# Shaping a minibinder against an EthD domain

The target is an EthD domain-containing protein from Hyphomicrobiales; the sequence shown may be a single domain of it. Its binding site spans a helical surface and the neighboring strands and loops.

Target sequence: MKAQYAKRIGFLTKREDMTKEHFVQHWRTVHAQLCKKIPGLKRYAINFIDRDVYPNAGYDGFSELWFESKEAHDASFSSPEGKTLLADLPNFTSTICGVIAYEERFIWPADDGLGSEARLDTGH

Starting minibinder, 94 residues: SEELEKIDKIAKKLAKKWSKEIKEDFGVELPEFDLYLNLFSAIVALFRGESIEFINQVISLSQMVKQKVEQTGKGEFDLDYFLKILKEGESPFN

The predicted pose of the binder on its target:
């Protein structure tokens, strides 16, 4: 098996004294801007869960952060930028549950451009 | 910042202390760096007077550890164990 990217998934619950709207707004703006600054981050997405629709989900959302390796992940969170990111969590979250996952992709869109900008892989 | 460096030292000491003592008491290997990451944000909450956020994170962390310990069959783990470590001897907060 080839080495895979290490993916951090951070499951978050909202502060009890905060509205859902405020939680979402802080995360997509303040926290996301801090997260984009951490070194070695290759891809980043956040996911909001509507607990009124999914009451048993247990979290109000989760982040997905891709690193080239676990070592790159650990170095990123040890950096000044990583510590600043971690320090923001109590501003909008009650709990966090961070895990490292190694995803397996079965149906995955190409990252290439579309149409004439992209060249087909012809057997290189 | 000086505050974040102080928090960093505390989180590292506490993660090391809990990882070591849990391994000694229950034979469970906890990844020390993962424990540190969870503790860092909790200790930020504590330093900022966000007591509910600190307590909730410690409870969440203790529940994760409890599951691992119960899988061994070697004993019971609870929140009081974490609180005892925080209060005993050379506290990482000193």
């Amino acid at each position: 098996m080839k080495a895979q990217y290490a993916k951090r998934i951070g499951f978050l619950t909202k502060r009890e004294d905060m509205t859902k709207e405020h939680f979402v707004q802080h995360w997509r703006t303040v926290h996301a801007q801090l997260c984009k600054k951490i070194p070695g981050l290759k891809r980043y997405a956040i996911n909001f869960i509507d607990r009124d629709v999914y009451p048993n989900a247990g979290y109000d959302g989760f982040s997905e952060l891709w690193f080239e390796s676990k070592e790159a992940h650990d170095a990123s969170f040890s950096s000044p930028e990583g510590k600043t990111l971690l320090a923001d969590l109590p501003n909008f979250t009650s709990t966090i549950c961070g895990v490292i996952a190694y995803e397996e992709r079965f149906i995955w869109p190409a990252d290439d451009g579309l149409g004439s900008e992209a060249r087909l892989d012809t057997g290189h | 910042s000086e505050e974040l460096e102080k928090i960093d030292k505390i989180a590292k000491k506490l993660a090391k202390k809990w990882s070591k003592e849990i391994k000694e008491d229950f034979g469970v290997e906890l990844p020390e760096f993962d424990l540190y990451l969870n503790l860092f944000s909790a200790i930020v909450a504590l330093f900022r007077g966000e007591s509910i956020e600190f307590i909730n994170q410690v409870i969440s962390l203790s529940q994760m550890v409890k599951q691992k310990v119960e899988q061994t069959g070697k004993g019971e783990f609870d929140l009081d164990y974490f609180l005892k470590i925080l209060k005993e001897g050379e506290s990482p907060f000193n």

Nothing here is measured: every structure and outcome is a computed prediction.

At the start, binder helix 2 lies against target D74, F77, K83, L86, A87, L89 and P90. Helix 1 meets target K83, while helix 3 reaches target R15 and the strand around target T95. Each candidate edits the working design, the best so far. Residues belong to the binder unless marked as the target's.

## Helix 2 and its neighbors

Problem: Would F33M and R48M leave the binder holding the target any differently from the starting design?

Solution: Yes, far more weakly, by prediction. F33 originally rests against target D74 and F77, and R48 hydrogen-bonds to the backbone of target A87. Methionine offers neither an aromatic ring nor a side-chain hydrogen-bond donor, so either loss could matter. The candidate cannot be placed reliably and is dropped.

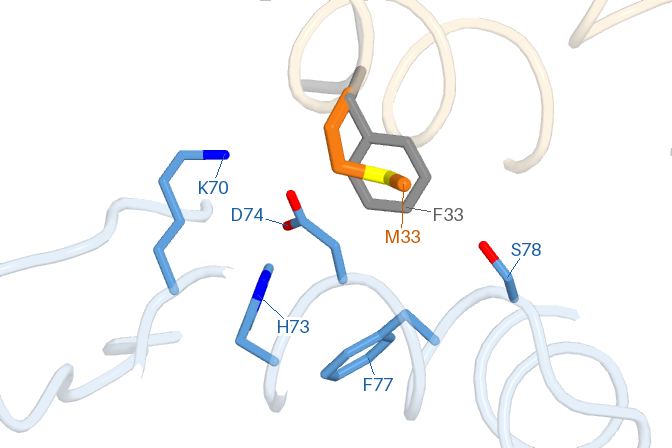
F33M near target D74 and F77, with the old side chain gray, the new one orange and target residues blue. Dashes in these pictures mark polar contacts in a single prediction; the discussion ignores those that don't recur across predictions.

Problem: Do L37D and S41Y make the binder bind better?

Solution: No, predicted binding is much worse. L37 sits against target F77 and S41 against target L89; where their replacements would sit is uncertain. Burying a charge beside an aromatic ring may be costly, and tyrosine may not fit where serine does.

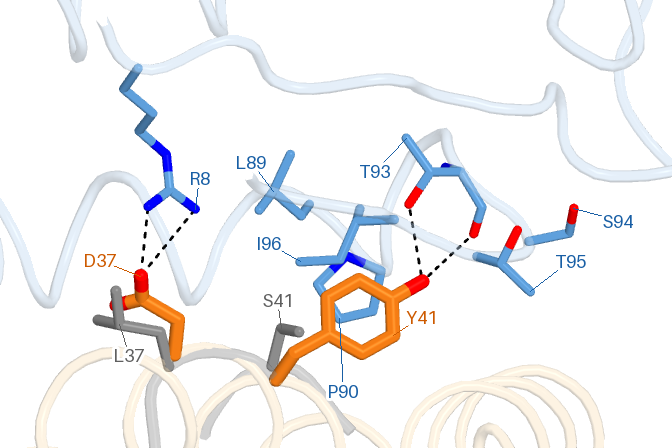
L37D and S41Y near target R8, L89, P90 and I96.

Problem: With S41Q and Q57M, is binding tightened or loosened?

Solution: Greatly loosened, by the look of the prediction. Beforehand, S41 touches target L89 and Q57 hydrogen-bonds to the backbone of target I96; afterward, no dependable arrangement emerges. Crowding at position 41 is again plausible, though the paired edits prevent a firm conclusion.

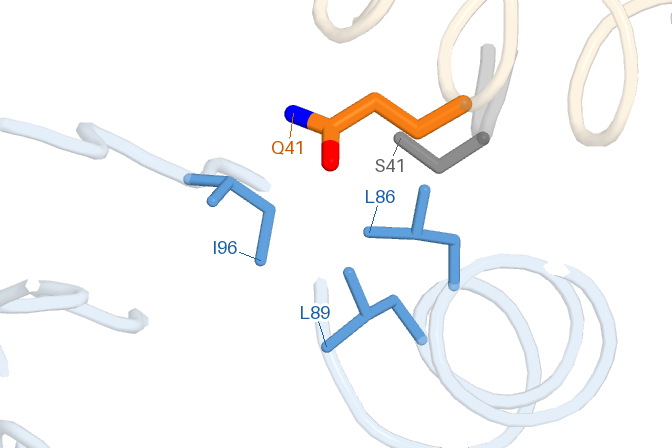
S41Q near target L86, L89 and I96.

Problem: Would F40G and S60Y change how the binder holds the target?

Solution: Yes, the modelled hold is far weaker. F40 lies against target K83 and L86, and S60 against target T95. Glycine removes a large nonpolar surface and tends to destabilize helices, while tyrosine adds bulk beside the strand. Without a trustworthy placement, both explanations remain inferences.

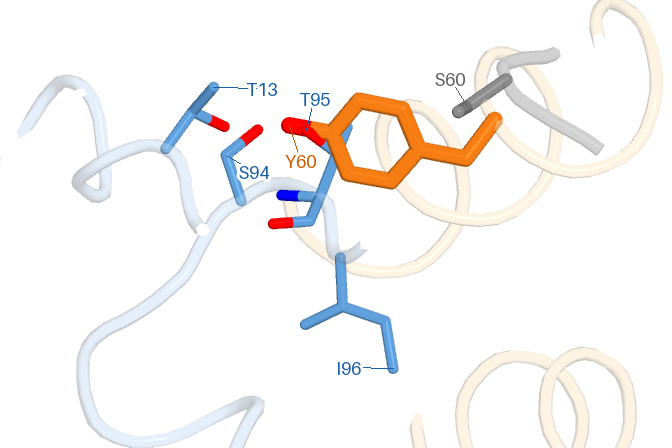
S60Y near target S94, T95 and I96, with the candidate laid onto the earlier design's pose.

Problem: Do F40W and V44F improve binding?

Solution: No, computed binding is worse. F40 covers target K83 and L86, and V44 nestles against target A87 and P90. Both edits keep nonpolar character but add size, suggesting limited room, although the new contacts cannot be determined. The starting design remains the working design.

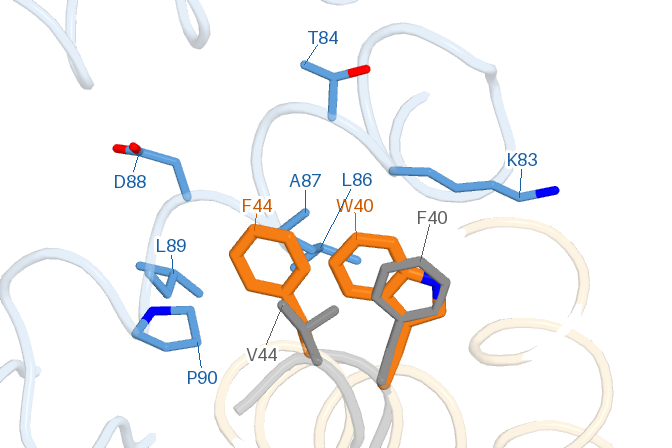
F40W and V44F near target K83, L86, A87 and P90, overlaid on the earlier design's pose.

## The target's strands, R15 and F77

Problem: With M64Q, does binding tighten or loosen?

Solution: It is predicted to tighten. M64 has no consistent target contact, while Q64 grazes target I96 and C97. A polar amide may suit this edge better, but such light contact explains little. M64Q enters the working design.

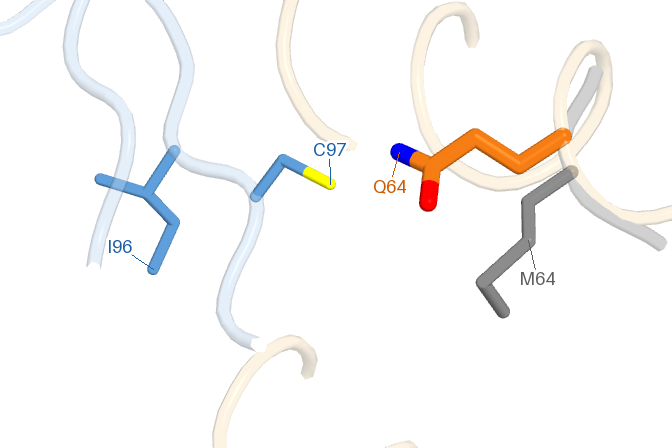
M64Q near target I96 and C97.

Problem: Would F33Y and E50R leave the binder binding any differently from the working design?

Solution: No, essentially no differently in the prediction. F33 touches target H73, D74 and F77; Y33 stays against target D74, hydrogen-bonding to its backbone and to target S78. E50's salt bridge with target R15 gives way to neighboring positive charges, though R50 reaches target P90. L37 also loses target L86. Gains and losses may cancel, and neither edit is kept.

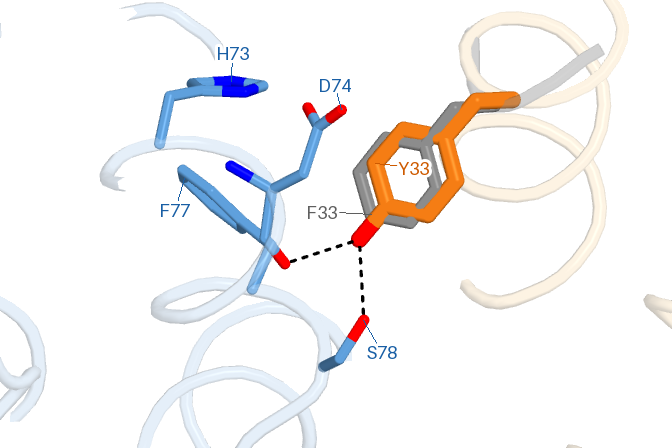
F33Y near target H73, D74, F77 and S78.

Problem: Do L37M and E53Q make the binder bind better?

Solution: Yes, predicted binding goes up. M37 keeps leucine's contacts with target F77 and L86 and adds target R8 and H73, perhaps through its longer, flexible reach. Q53 still touches target R15, giving up a salt bridge there but also removing a negative charge near target D17. F40 gains target A87. Both edits carry forward, with the credit unresolved.

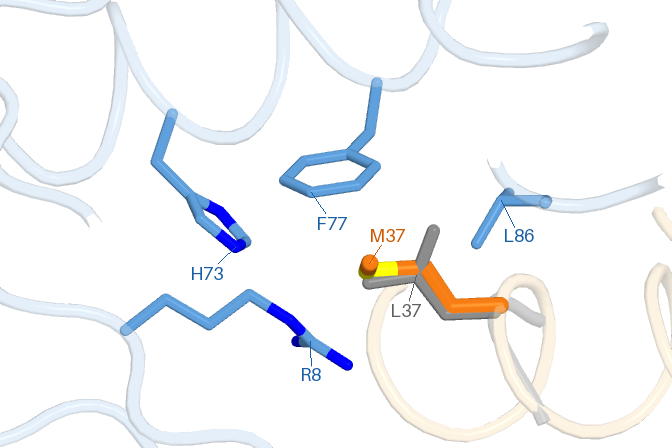
L37M near target R8, H73, F77 and L86.

## The binder's framework and the face toward target A87

Problem: With binder edits F77I and L79V, is binding tightened or loosened?

Solution: Seemingly neither, as modelled. These positions, in a loop and helix 4 respectively, make no lasting target contact before or after. S41 picks up contact with target L89, but the candidate is set aside.

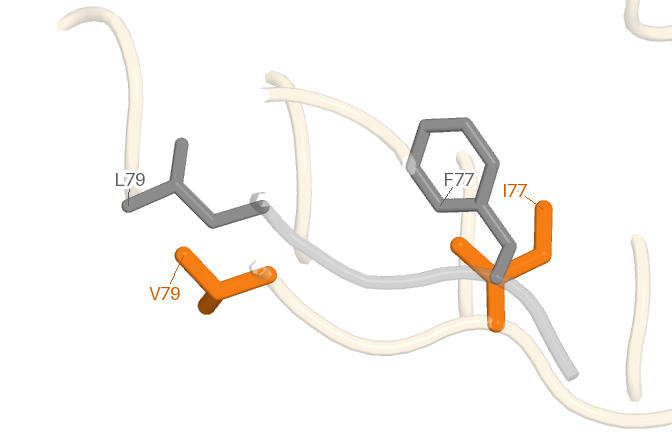
Binder edits F77I and L79V, with no target residue close enough to draw.

Problem: Would E21K alter binding?

Solution: No, expected binding is essentially unchanged. Neither side chain at this helix 1 position engages the target, which probably explains why reversing the charge matters little. E21 stays.

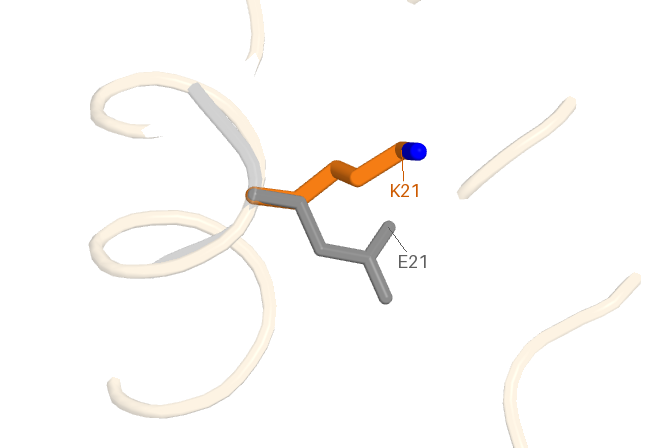
E21K, with no target residue close enough to show.

Problem: Do Y36Q and R48Y improve binding?

Solution: No, predicted binding is far worse. In helix 2, Y36 brushes target F77 and K83, and R48 hydrogen-bonds to the backbone of target A87; neither replacement maintains a contact. M37 loses target R8, and Q53 trades target R15 for hydrogen bonds to target T93. A new salt bridge from E5 to target K83 apparently cannot compensate. Both candidates replacing R48 fare badly, though neither isolates it.

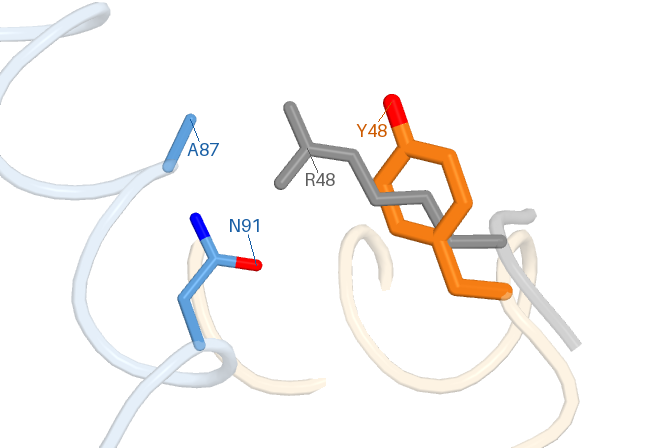
R48Y near target A87 and N91.

## Helix 3 and the interface margins

Problem: With N38S and Q57M, is binding tightened or loosened?

Solution: Tightened, by the look of the model. N38 in helix 2 skims target I96, and Q57 hydrogen-bonds to that residue's backbone; neither replacement holds a contact. N56 shifts its hydrogen bond to the backbone of target S94 and settles against target T95, while S60 leaves target T95 and Q53 leaves target R15. Helix 3 may sit more comfortably, but the contacts give no clear cause. Both edits are kept. Since Q57M is tolerated here, S41Q becomes the likelier source of their earlier joint loss.

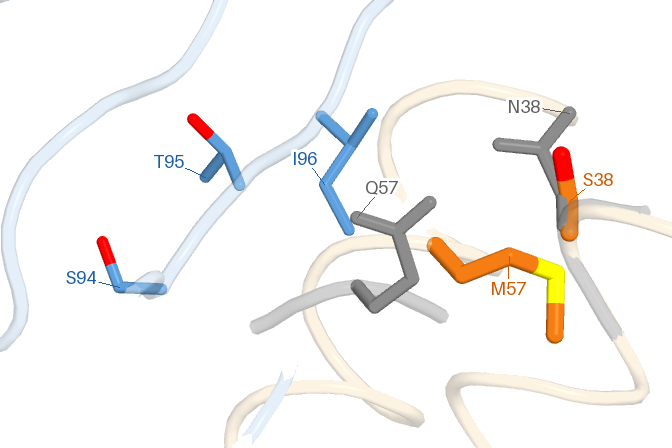
N38S and Q57M near target S94, T95 and I96.

Problem: Would S51K leave the binder binding any differently?

Solution: No, the prediction hardly moves. Neither serine nor lysine engages the target from this early helix 3 position. Q53 gains a hydrogen bond to the backbone of target P90, and F33 meets target H73, without evident benefit. S51 stays.

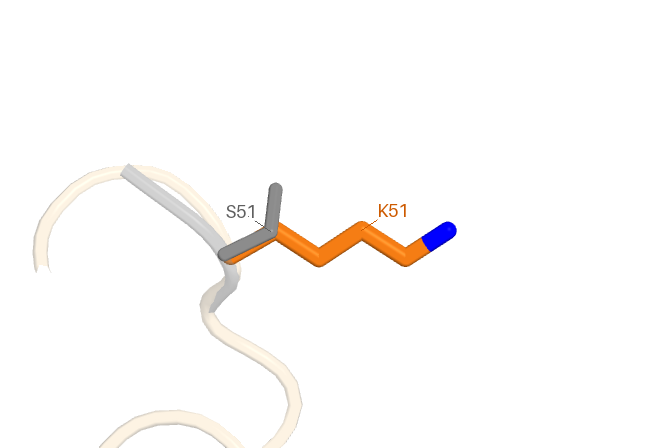
S51K, with no target residue near enough to draw.

Problem: Does V58I make the binder bind better?

Solution: No, computed binding stays about the same. This modest enlargement in helix 3 has no persistent target contact before or after, although Q53 again bonds to the backbone of target P90. The edit is dropped.

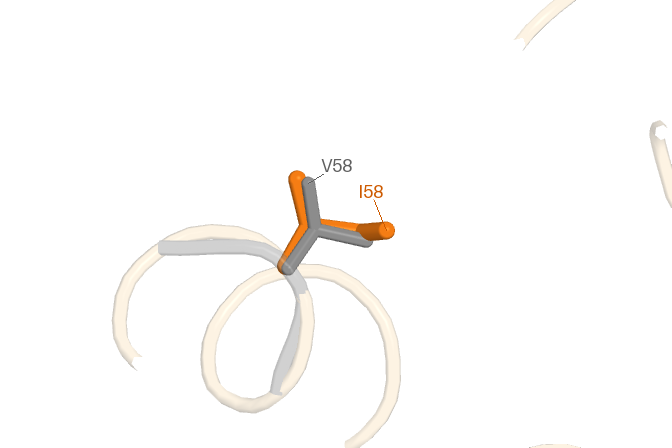
V58I, with no target residue within drawing range.

Problem: With P31D and K68L, does binding tighten or loosen?

Solution: Seemingly neither, by prediction. Loop residue P31 has no regular partner, whereas D31 forms a salt bridge with target K70; position 68 stays unengaged. N56 loses its contacts with target S94 and T95, while S41 and Q53 gain others. These shifts may offset each other, and exposed salt bridges often contribute little. Neither edit is kept.

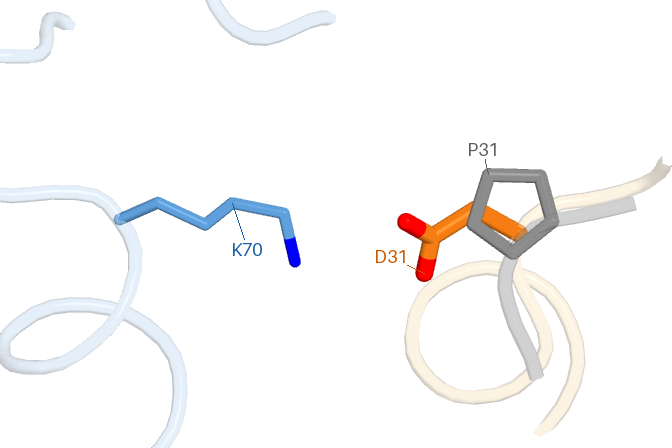
P31D near target K70.

Problem: Would K68L and Y81T change binding?

Solution: No, modelled binding is much the same. These positions in helices 3 and 4 lack stable target contacts with either the old or new side chains. The working design stands.

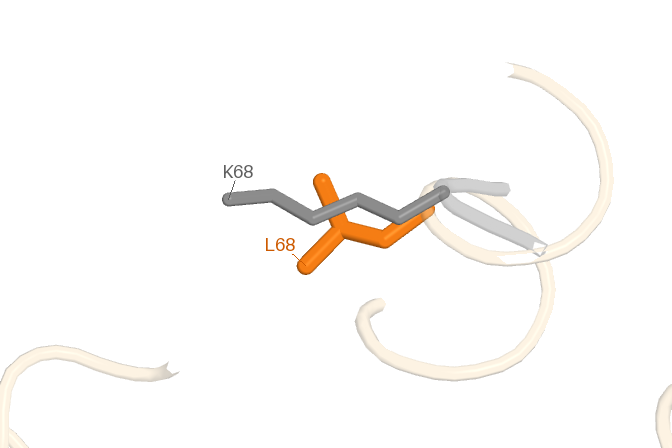
K68L, with no target residue close enough to show.

## The whole interface

The best design carries L37M, N38S, E53Q, Q57M and M64Q. It is predicted to bind far better than the start, with a confidently modelled interface.

Final sequence: SEELEKIDKIAKKLAKKWSKEIKEDFGVELPEFDLYMSLFSAIVALFRGESIQFINMVISLSQQVKQKVEQTGKGEFDLDYFLKILKEGESPFN

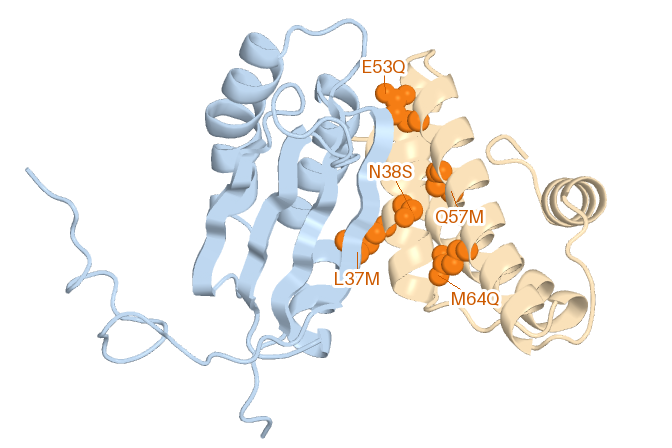
The final complex, with the target pale blue, the binder pale orange and side chains that differ from the start as orange spheres.

The predictions favor a largely nonpolar helix 2 face: an aromatic ring at 33 against target D74 and F77, methionine at 37 against target H73, F77 and L86, and phenylalanine at 40 against target K83 and L86. Small side chains complete it, with S41 hydrogen-bonding to the backbone of target L86, and V44 and A45 meeting target P90.

Around that face, the favored design places acidic D8 and E50 opposite target K83 and R15, and neutral amides Q53 and N56 against the backbone of target T93 and S94. Glutamine is preferred over methionine at 64, while S38 with M57, like M37 with Q53, is supported only as a pair.

The predictions discourage charge at 37, glycine at 40, extra bulk at 40, 41, 44 or 60, methionine at 33, and replacing Y36 or R48. Each warning comes from paired edits, so it marks a risk without establishing an individual cause.